# Editing a minibinder against E. coli YhhL

The target is YhhL, an uncharacterized protein from Escherichia coli: MLINIGRLLMLCVWGFLILNLVHPFPRPLNIFVNVALIFTVLMHGMQLALLKSTLPKDGPQMTTAEKVRIFLFGVFELLAWQKKFKVKK

The starting design is a 92-residue minibinder: SEEEKERKKAQRKILKFLIKVLKGILKYLRKAKKEFKGESKATQSINNKMISTLEKSLKRAEKLDKKDDNDNLYNDLFDILADPELNAIPFQ

The site is mostly helical and hydrophobic. It runs from target P28, I31 and F32 through V35 and F39 to M46 and L50, with a polar edge at S53, T54 and K57. The binder meets it with four helices and a short tail.

All structures and binding outcomes here come from computation, with nothing measured. Each step edits the baseline, the best design so far, and is compared with it. Edits always name binder residues.

## 1. What does M50→Y do?

Result: Predicted affinity rises. On helix 2, methionine touches target F32, while tyrosine reaches V35 as well. The ring may cover this hydrophobic patch more fully. M50→Y enters the baseline.

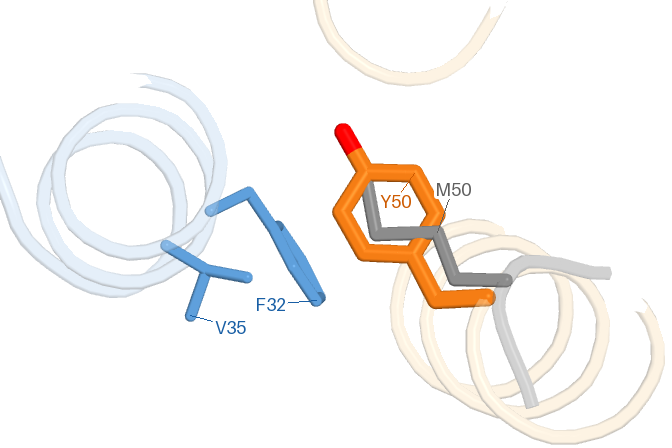
M50→Y beside target F32 and V35, with the old side chain gray, the new one orange and target residues blue. Throughout, dashed lines are the polar contacts of just the one model drawn; the text follows the consensus of the predictions, so the two can differ.

## 2. How does F91→I fare?

Result: The edit is predicted to diminish binding. The tail's phenylalanine lies against target L9, M10, V13 and F76, but isoleucine retains only L9. The smaller, branched side chain probably cannot span the patch, and F91 stays.

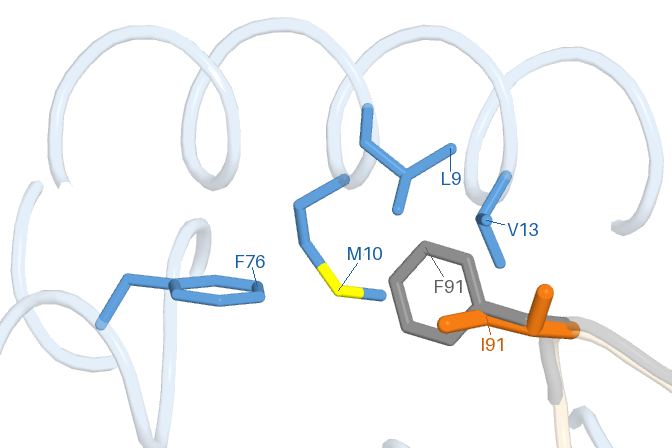
F91→I with target L9, M10, V13 and F76.

## 3. What follows from R7→K?

Result: Predicted affinity is about the same. This helix 1 position stays positive and trades contact with target S53 for T54, including a hydrogen bond to its backbone. The baseline keeps arginine.

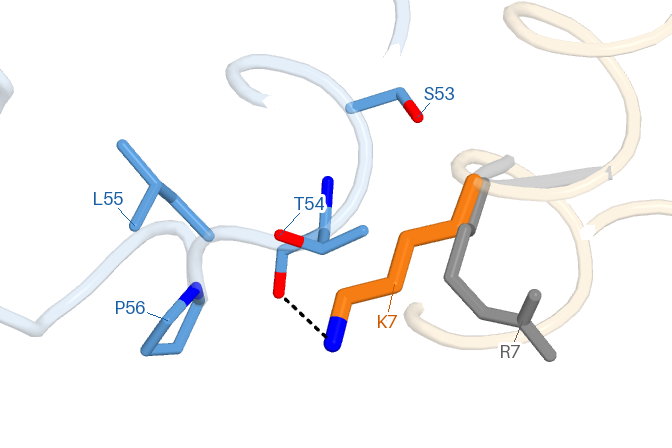
R7→K near target S53, T54, L55 and P56.

## 4. What about I46→F/F78→Y?

Result: The calculation sees little difference. On helix 2, binder F46 meets target F32 as isoleucine did. On helix 3, Y78 keeps the old ring's contacts and adds hydrogen bonds to target Q82 and the L78 backbone. Neither edit is kept.

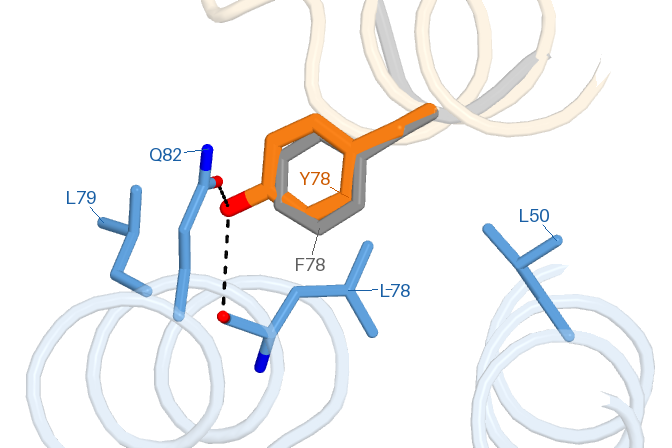
F78→Y with target L50, L78, L79 and Q82.

## 5. How does L29→T/L81→W/I89→W/P90→M compare?

Result: This is a predicted loss, so the baseline stands. Binder T29 only grazes target V35, and W89 gives up target F39. Binder W81 and M90 keep their predecessors' partners. Thinner hydrophobic coverage may be responsible, though no edit is isolated.

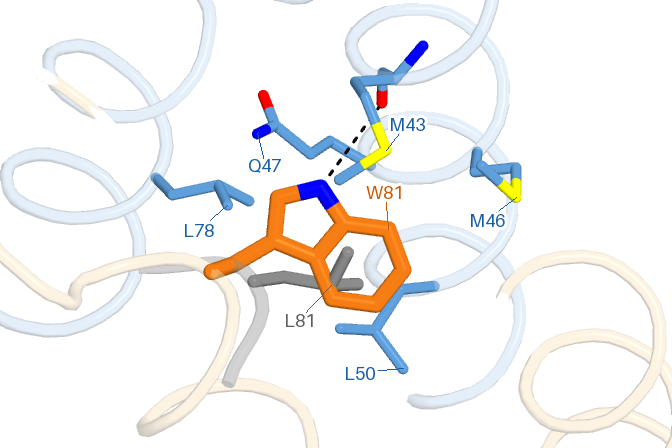
L81→W among target M43, M46, Q47, L50 and L78.

## 6. What does E4→K/R7→P/Y50→M/N75→D do?

Result: Predicted affinity falls, and the set is dropped. Binder positions 4 and 75 have no lasting target contact in either form. Methionine at 50 loses target V35, undoing step 1, while proline at 7 hardly reaches target S53 and may disturb helix 1.

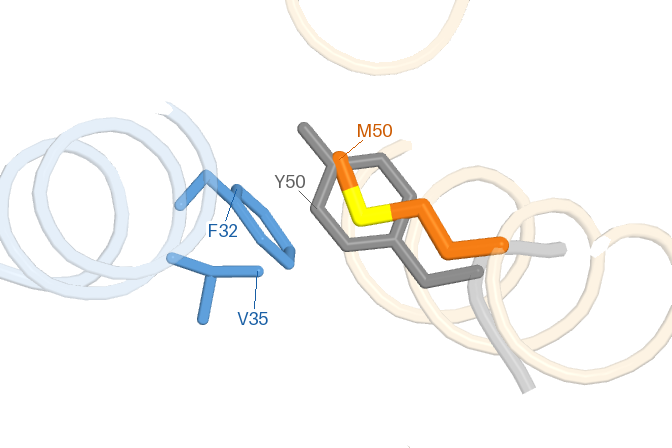
Y50→M beside target F32 and V35.

## 7. What happens with F78→Y alone?

Result: Predicted affinity holds level, and the baseline is unchanged. Tyrosine again adds hydrogen bonds to target Q82 and the L78 backbone. They may only repay the cost of taking the hydroxyl out of water.

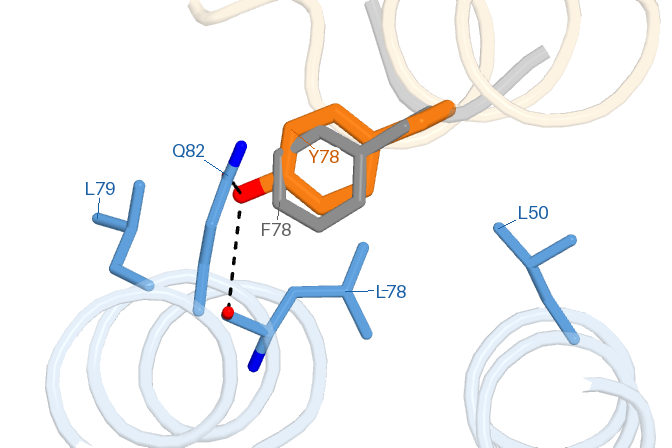
F78→Y facing target L50, L78, L79 and Q82.

## 8. How does I46→M/L77→I fare?

Result: Little change in binding is predicted. Binder position 46 still meets target F32, and position 77 on helix 3 still meets target L50. These hydrophobic swaps seem to do the same jobs and are not adopted.

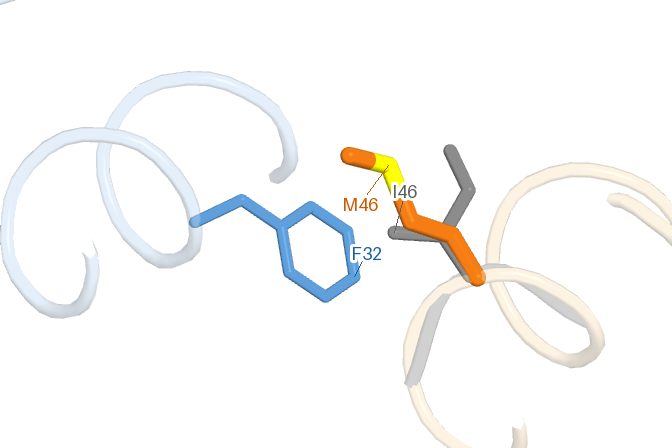
I46→M against target F32.

## 9. What about I14→Y/L18→V/F36→E/Y74→W?

Result: The set is disfavored by the calculation and discarded. Binder W74 gains hydrogen bonds to target S53 and the L50 backbone. On helix 1, V18 keeps target M46, Y14 trades packing against that residue for a bond to its backbone, and E36 loses target P28 and F32. A charge beside that nonpolar patch is one plausible cost.

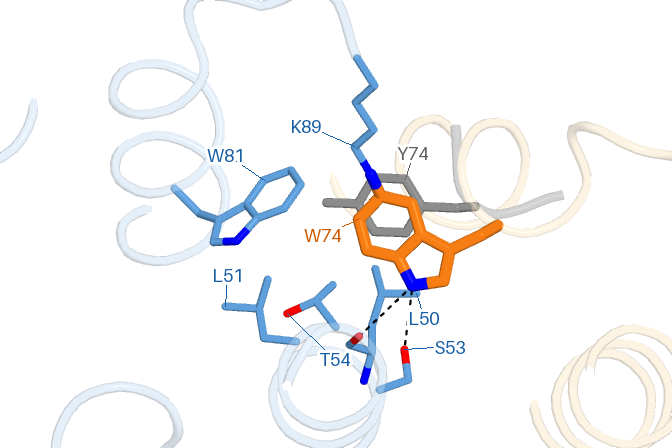
Y74→W with target L50, L51, S53, T54, W81 and K89.

## 10. What follows from I25→F/T43→V/F78→Y/I89→M?

Result: Predicted affinity is slightly lower, so the baseline stays. On helix 1, F25 extends from target F39 to V35, I38 and L42, and the other edited positions keep their partners. Elsewhere, binder I14 loses target M46 and binder Y28 loses target I31. The contacts identify no clear cause.

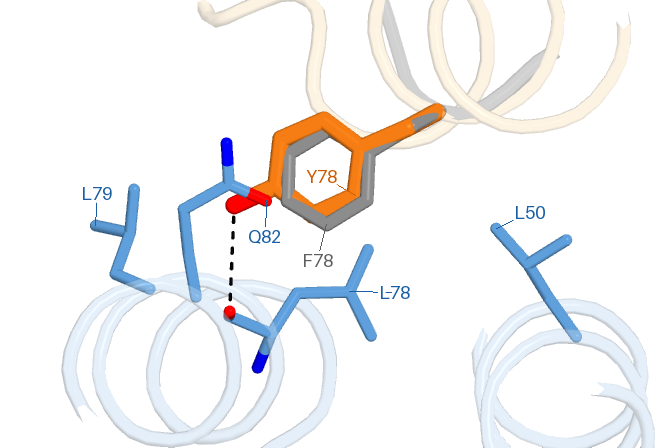
F78→Y near target L50, L78, L79 and Q82.

## 11. How does E6→Q/I14→F compare?

Result: The predicted loss is large, and both edits are dropped. Glutamine reduces a salt bridge with target K57 to a hydrogen bond. Binder F14 keeps target M46, A49 and L50, but nearby binder Q11 loses its bond to target S53. Lost charge pairing, crowding by the ring, or both could contribute.

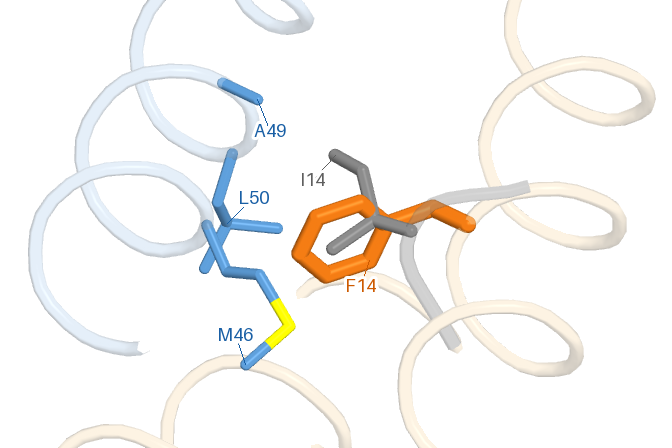
I14→F against target M46, A49 and L50.

## 12. What does E3→S/R7→T do?

Result: Predicted affinity hardly moves. Serine gives up target P56 and the K57 backbone, and threonine only brushes target S53. These contacts at the start of helix 1 appear dispensable. The baseline is unchanged.

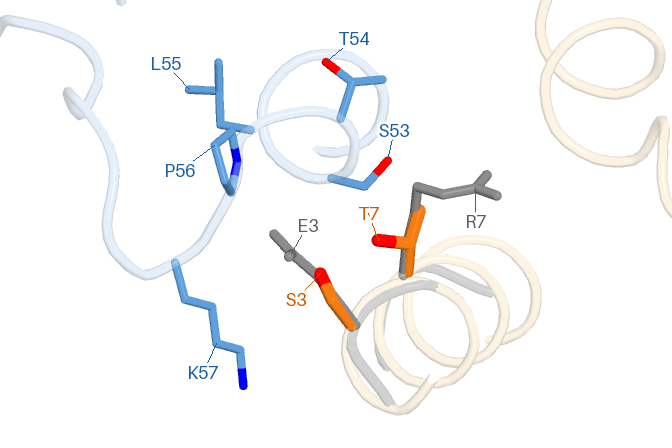
E3→S/R7→T near target S53, T54, L55, P56 and K57.

## 13. What happens with I25→F/Y50→M/F78→Y/P90→F?

Result: The combination is predicted to boost binding and becomes the baseline. Binder I25 and P90 each touched only target F39. Now F25 adds target V35, I38 and L42, and F90 on helix 4 adds target V35. These rings may compensate for binder position 50 letting go of V35. Binder Y78 again bonds to the target L78 backbone. This step alone cannot divide the credit.

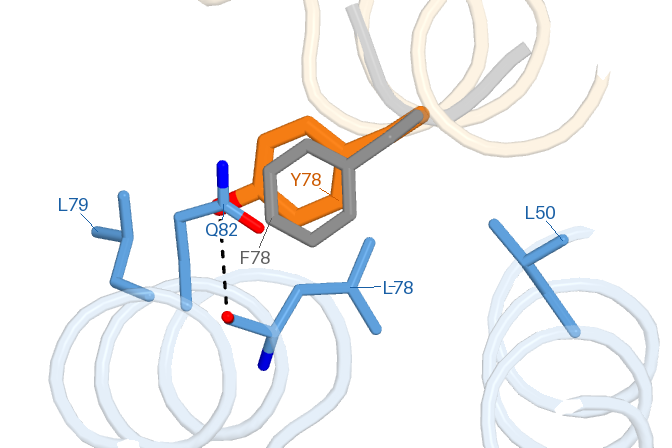
F78→Y alongside target L50, L78, L79 and Q82.

## 14. How does R7→H/K66→A fare?

Result: Predicted affinity is lower, and neither edit is kept. Histidine bonds to the backbone of target S53 and L55, at an edge arginine only skimmed. Binder position 66 on helix 2 stays off the interface. These local contacts do not explain the loss.

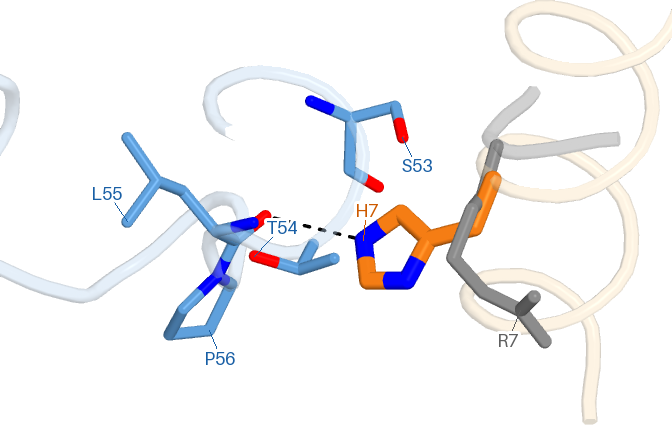
R7→H with target S53, T54, L55 and P56.

## 15. What about L86→Y?

Result: The calculation has no real preference. Either side chain on helix 4 rests against target F39, so the larger ring finds no new partner. Leucine stays.

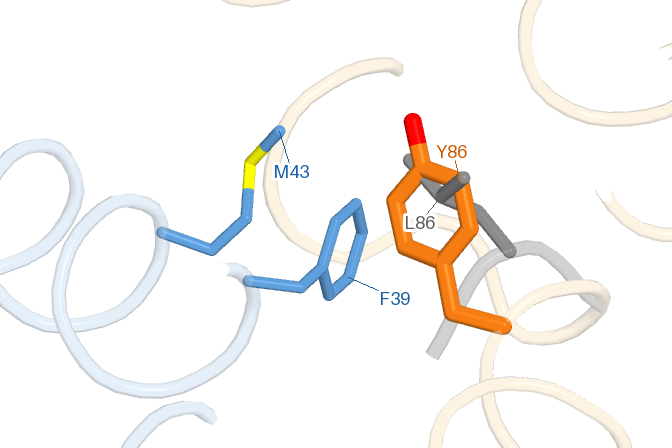
L86→Y beside target F39 and M43.

## 16. What does R7→M/F25→I/A32→L/F90→P do?

Result: Predicted affinity falls, leaving the baseline in place. Binder M7 settles against target T54 and L32 reaches target I31, but binder positions 25 and 90 retreat to target F39 alone. Losing both rings probably outweighs the additions.

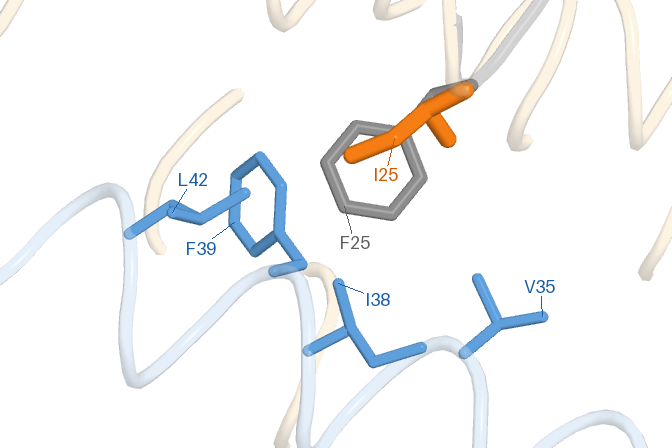
F25→I with target V35, I38, F39 and L42.

## 17. How does A32→L/I46→F compare?

Result: There is a slight predicted gain, and both edits join the baseline. On helix 1, leucine reaches target I31, where alanine had no stable contact, although binder Y28 loses that partner. Binder F46 keeps target F32. Leucine's reach may help, but neither edit is tested alone.

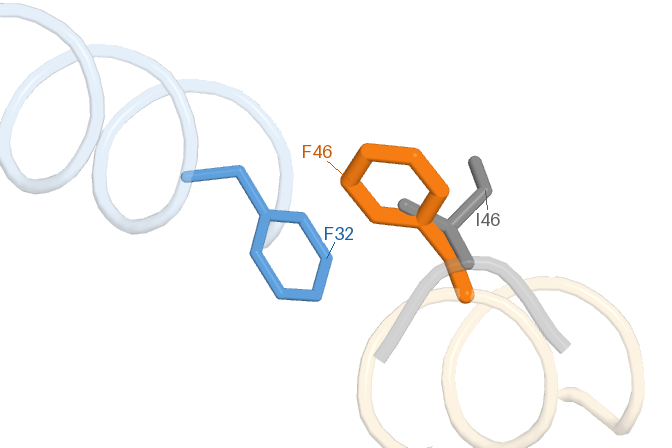
I46→F against target F32.

## 18. What follows from F90→P?

Result: The edit is disfavored by the calculation. Phenylalanine covers target V35, A36 and F39, whereas proline makes only glancing contact with target V13, A36 and T40. This single edit shows that F90 contributes in the model, probably through broad nonpolar packing, and it stays.

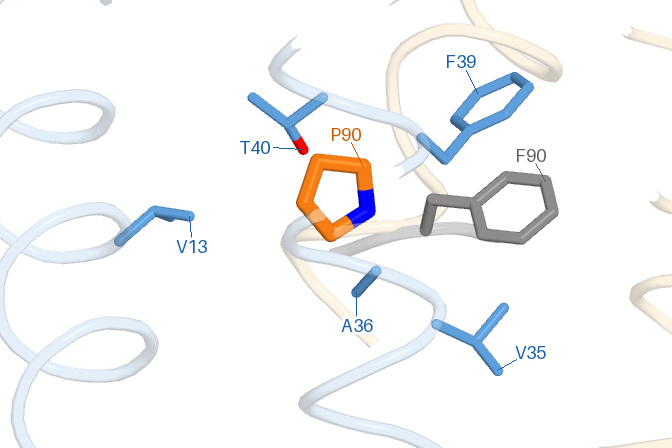
F90→P among target V13, V35, A36, F39 and T40.

## 19. What happens with Y74→I/Y78→F?

Result: Predicted affinity is essentially unchanged. Binder I74 keeps target L50 and T54 while exchanging V87 for W81. Binder F78 adds target L50, W81 and K86. This part of helix 3 seems to tolerate either arrangement, and the baseline stands.

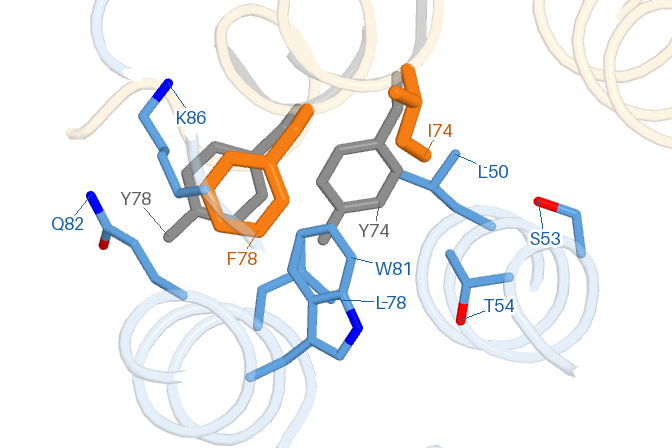
Y74→I/Y78→F with target L50, S53, T54, L78, W81, Q82 and K86.

## The final design

The best design is the baseline from step 17: SEEEKERKKAQRKILKFLIKVLKGFLKYLRKLKKEFKGESKATQSFNNKMISTLEKSLKRAEKLDKKDDNDNLYNDLYDILADPELNAIFFQ

It carries I25→F/A32→L/I46→F/F78→Y/P90→F, with position 50 back at methionine. Its predicted affinity is far higher than the starting design's, though confidence in the modeled interface is moderate.

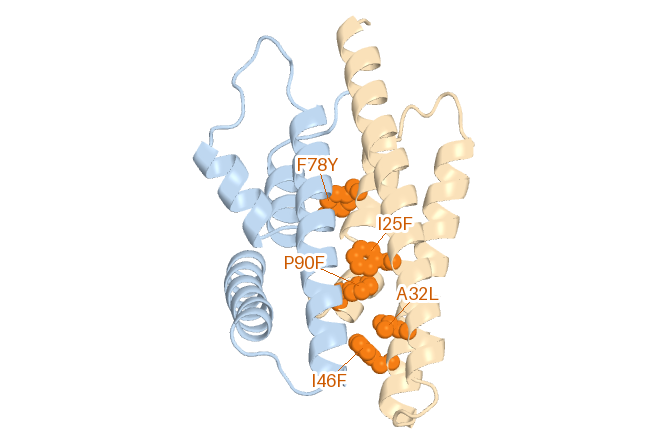
The final complex, with the target pale blue, the binder pale orange and side chains that differ from the start as orange spheres.

## What YhhL wants from a binder

The predictions favor broad hydrophobic coverage around target F32, V35 and F39. The clearest evidence is for phenylalanine at binder positions 90 and 91, where each single replacement with a smaller residue brings a predicted loss. Binder F25, L32 and F46 are supported only in combinations. Tyrosine at 50 helps the starting design, but the best design covers target V35 without it.

Further along, nonpolar binder residues I14, F17, L18, V21 and L81 cover target L42, M46 and L50. At the polar edge, binder E6 pairs with target K57 and binder Q11 with target S53.

The calculation disfavors sets that put an aromatic ring at binder position 14, remove the charge at 6, or make 29 or 36 polar, although none of these edits is isolated. Extra hydrogen bonds from positions 7 and 78 bring no predicted gain on their own. The predictions instead favor keeping the existing polar anchors and extending nonpolar side chains over the target's hydrophobic helix.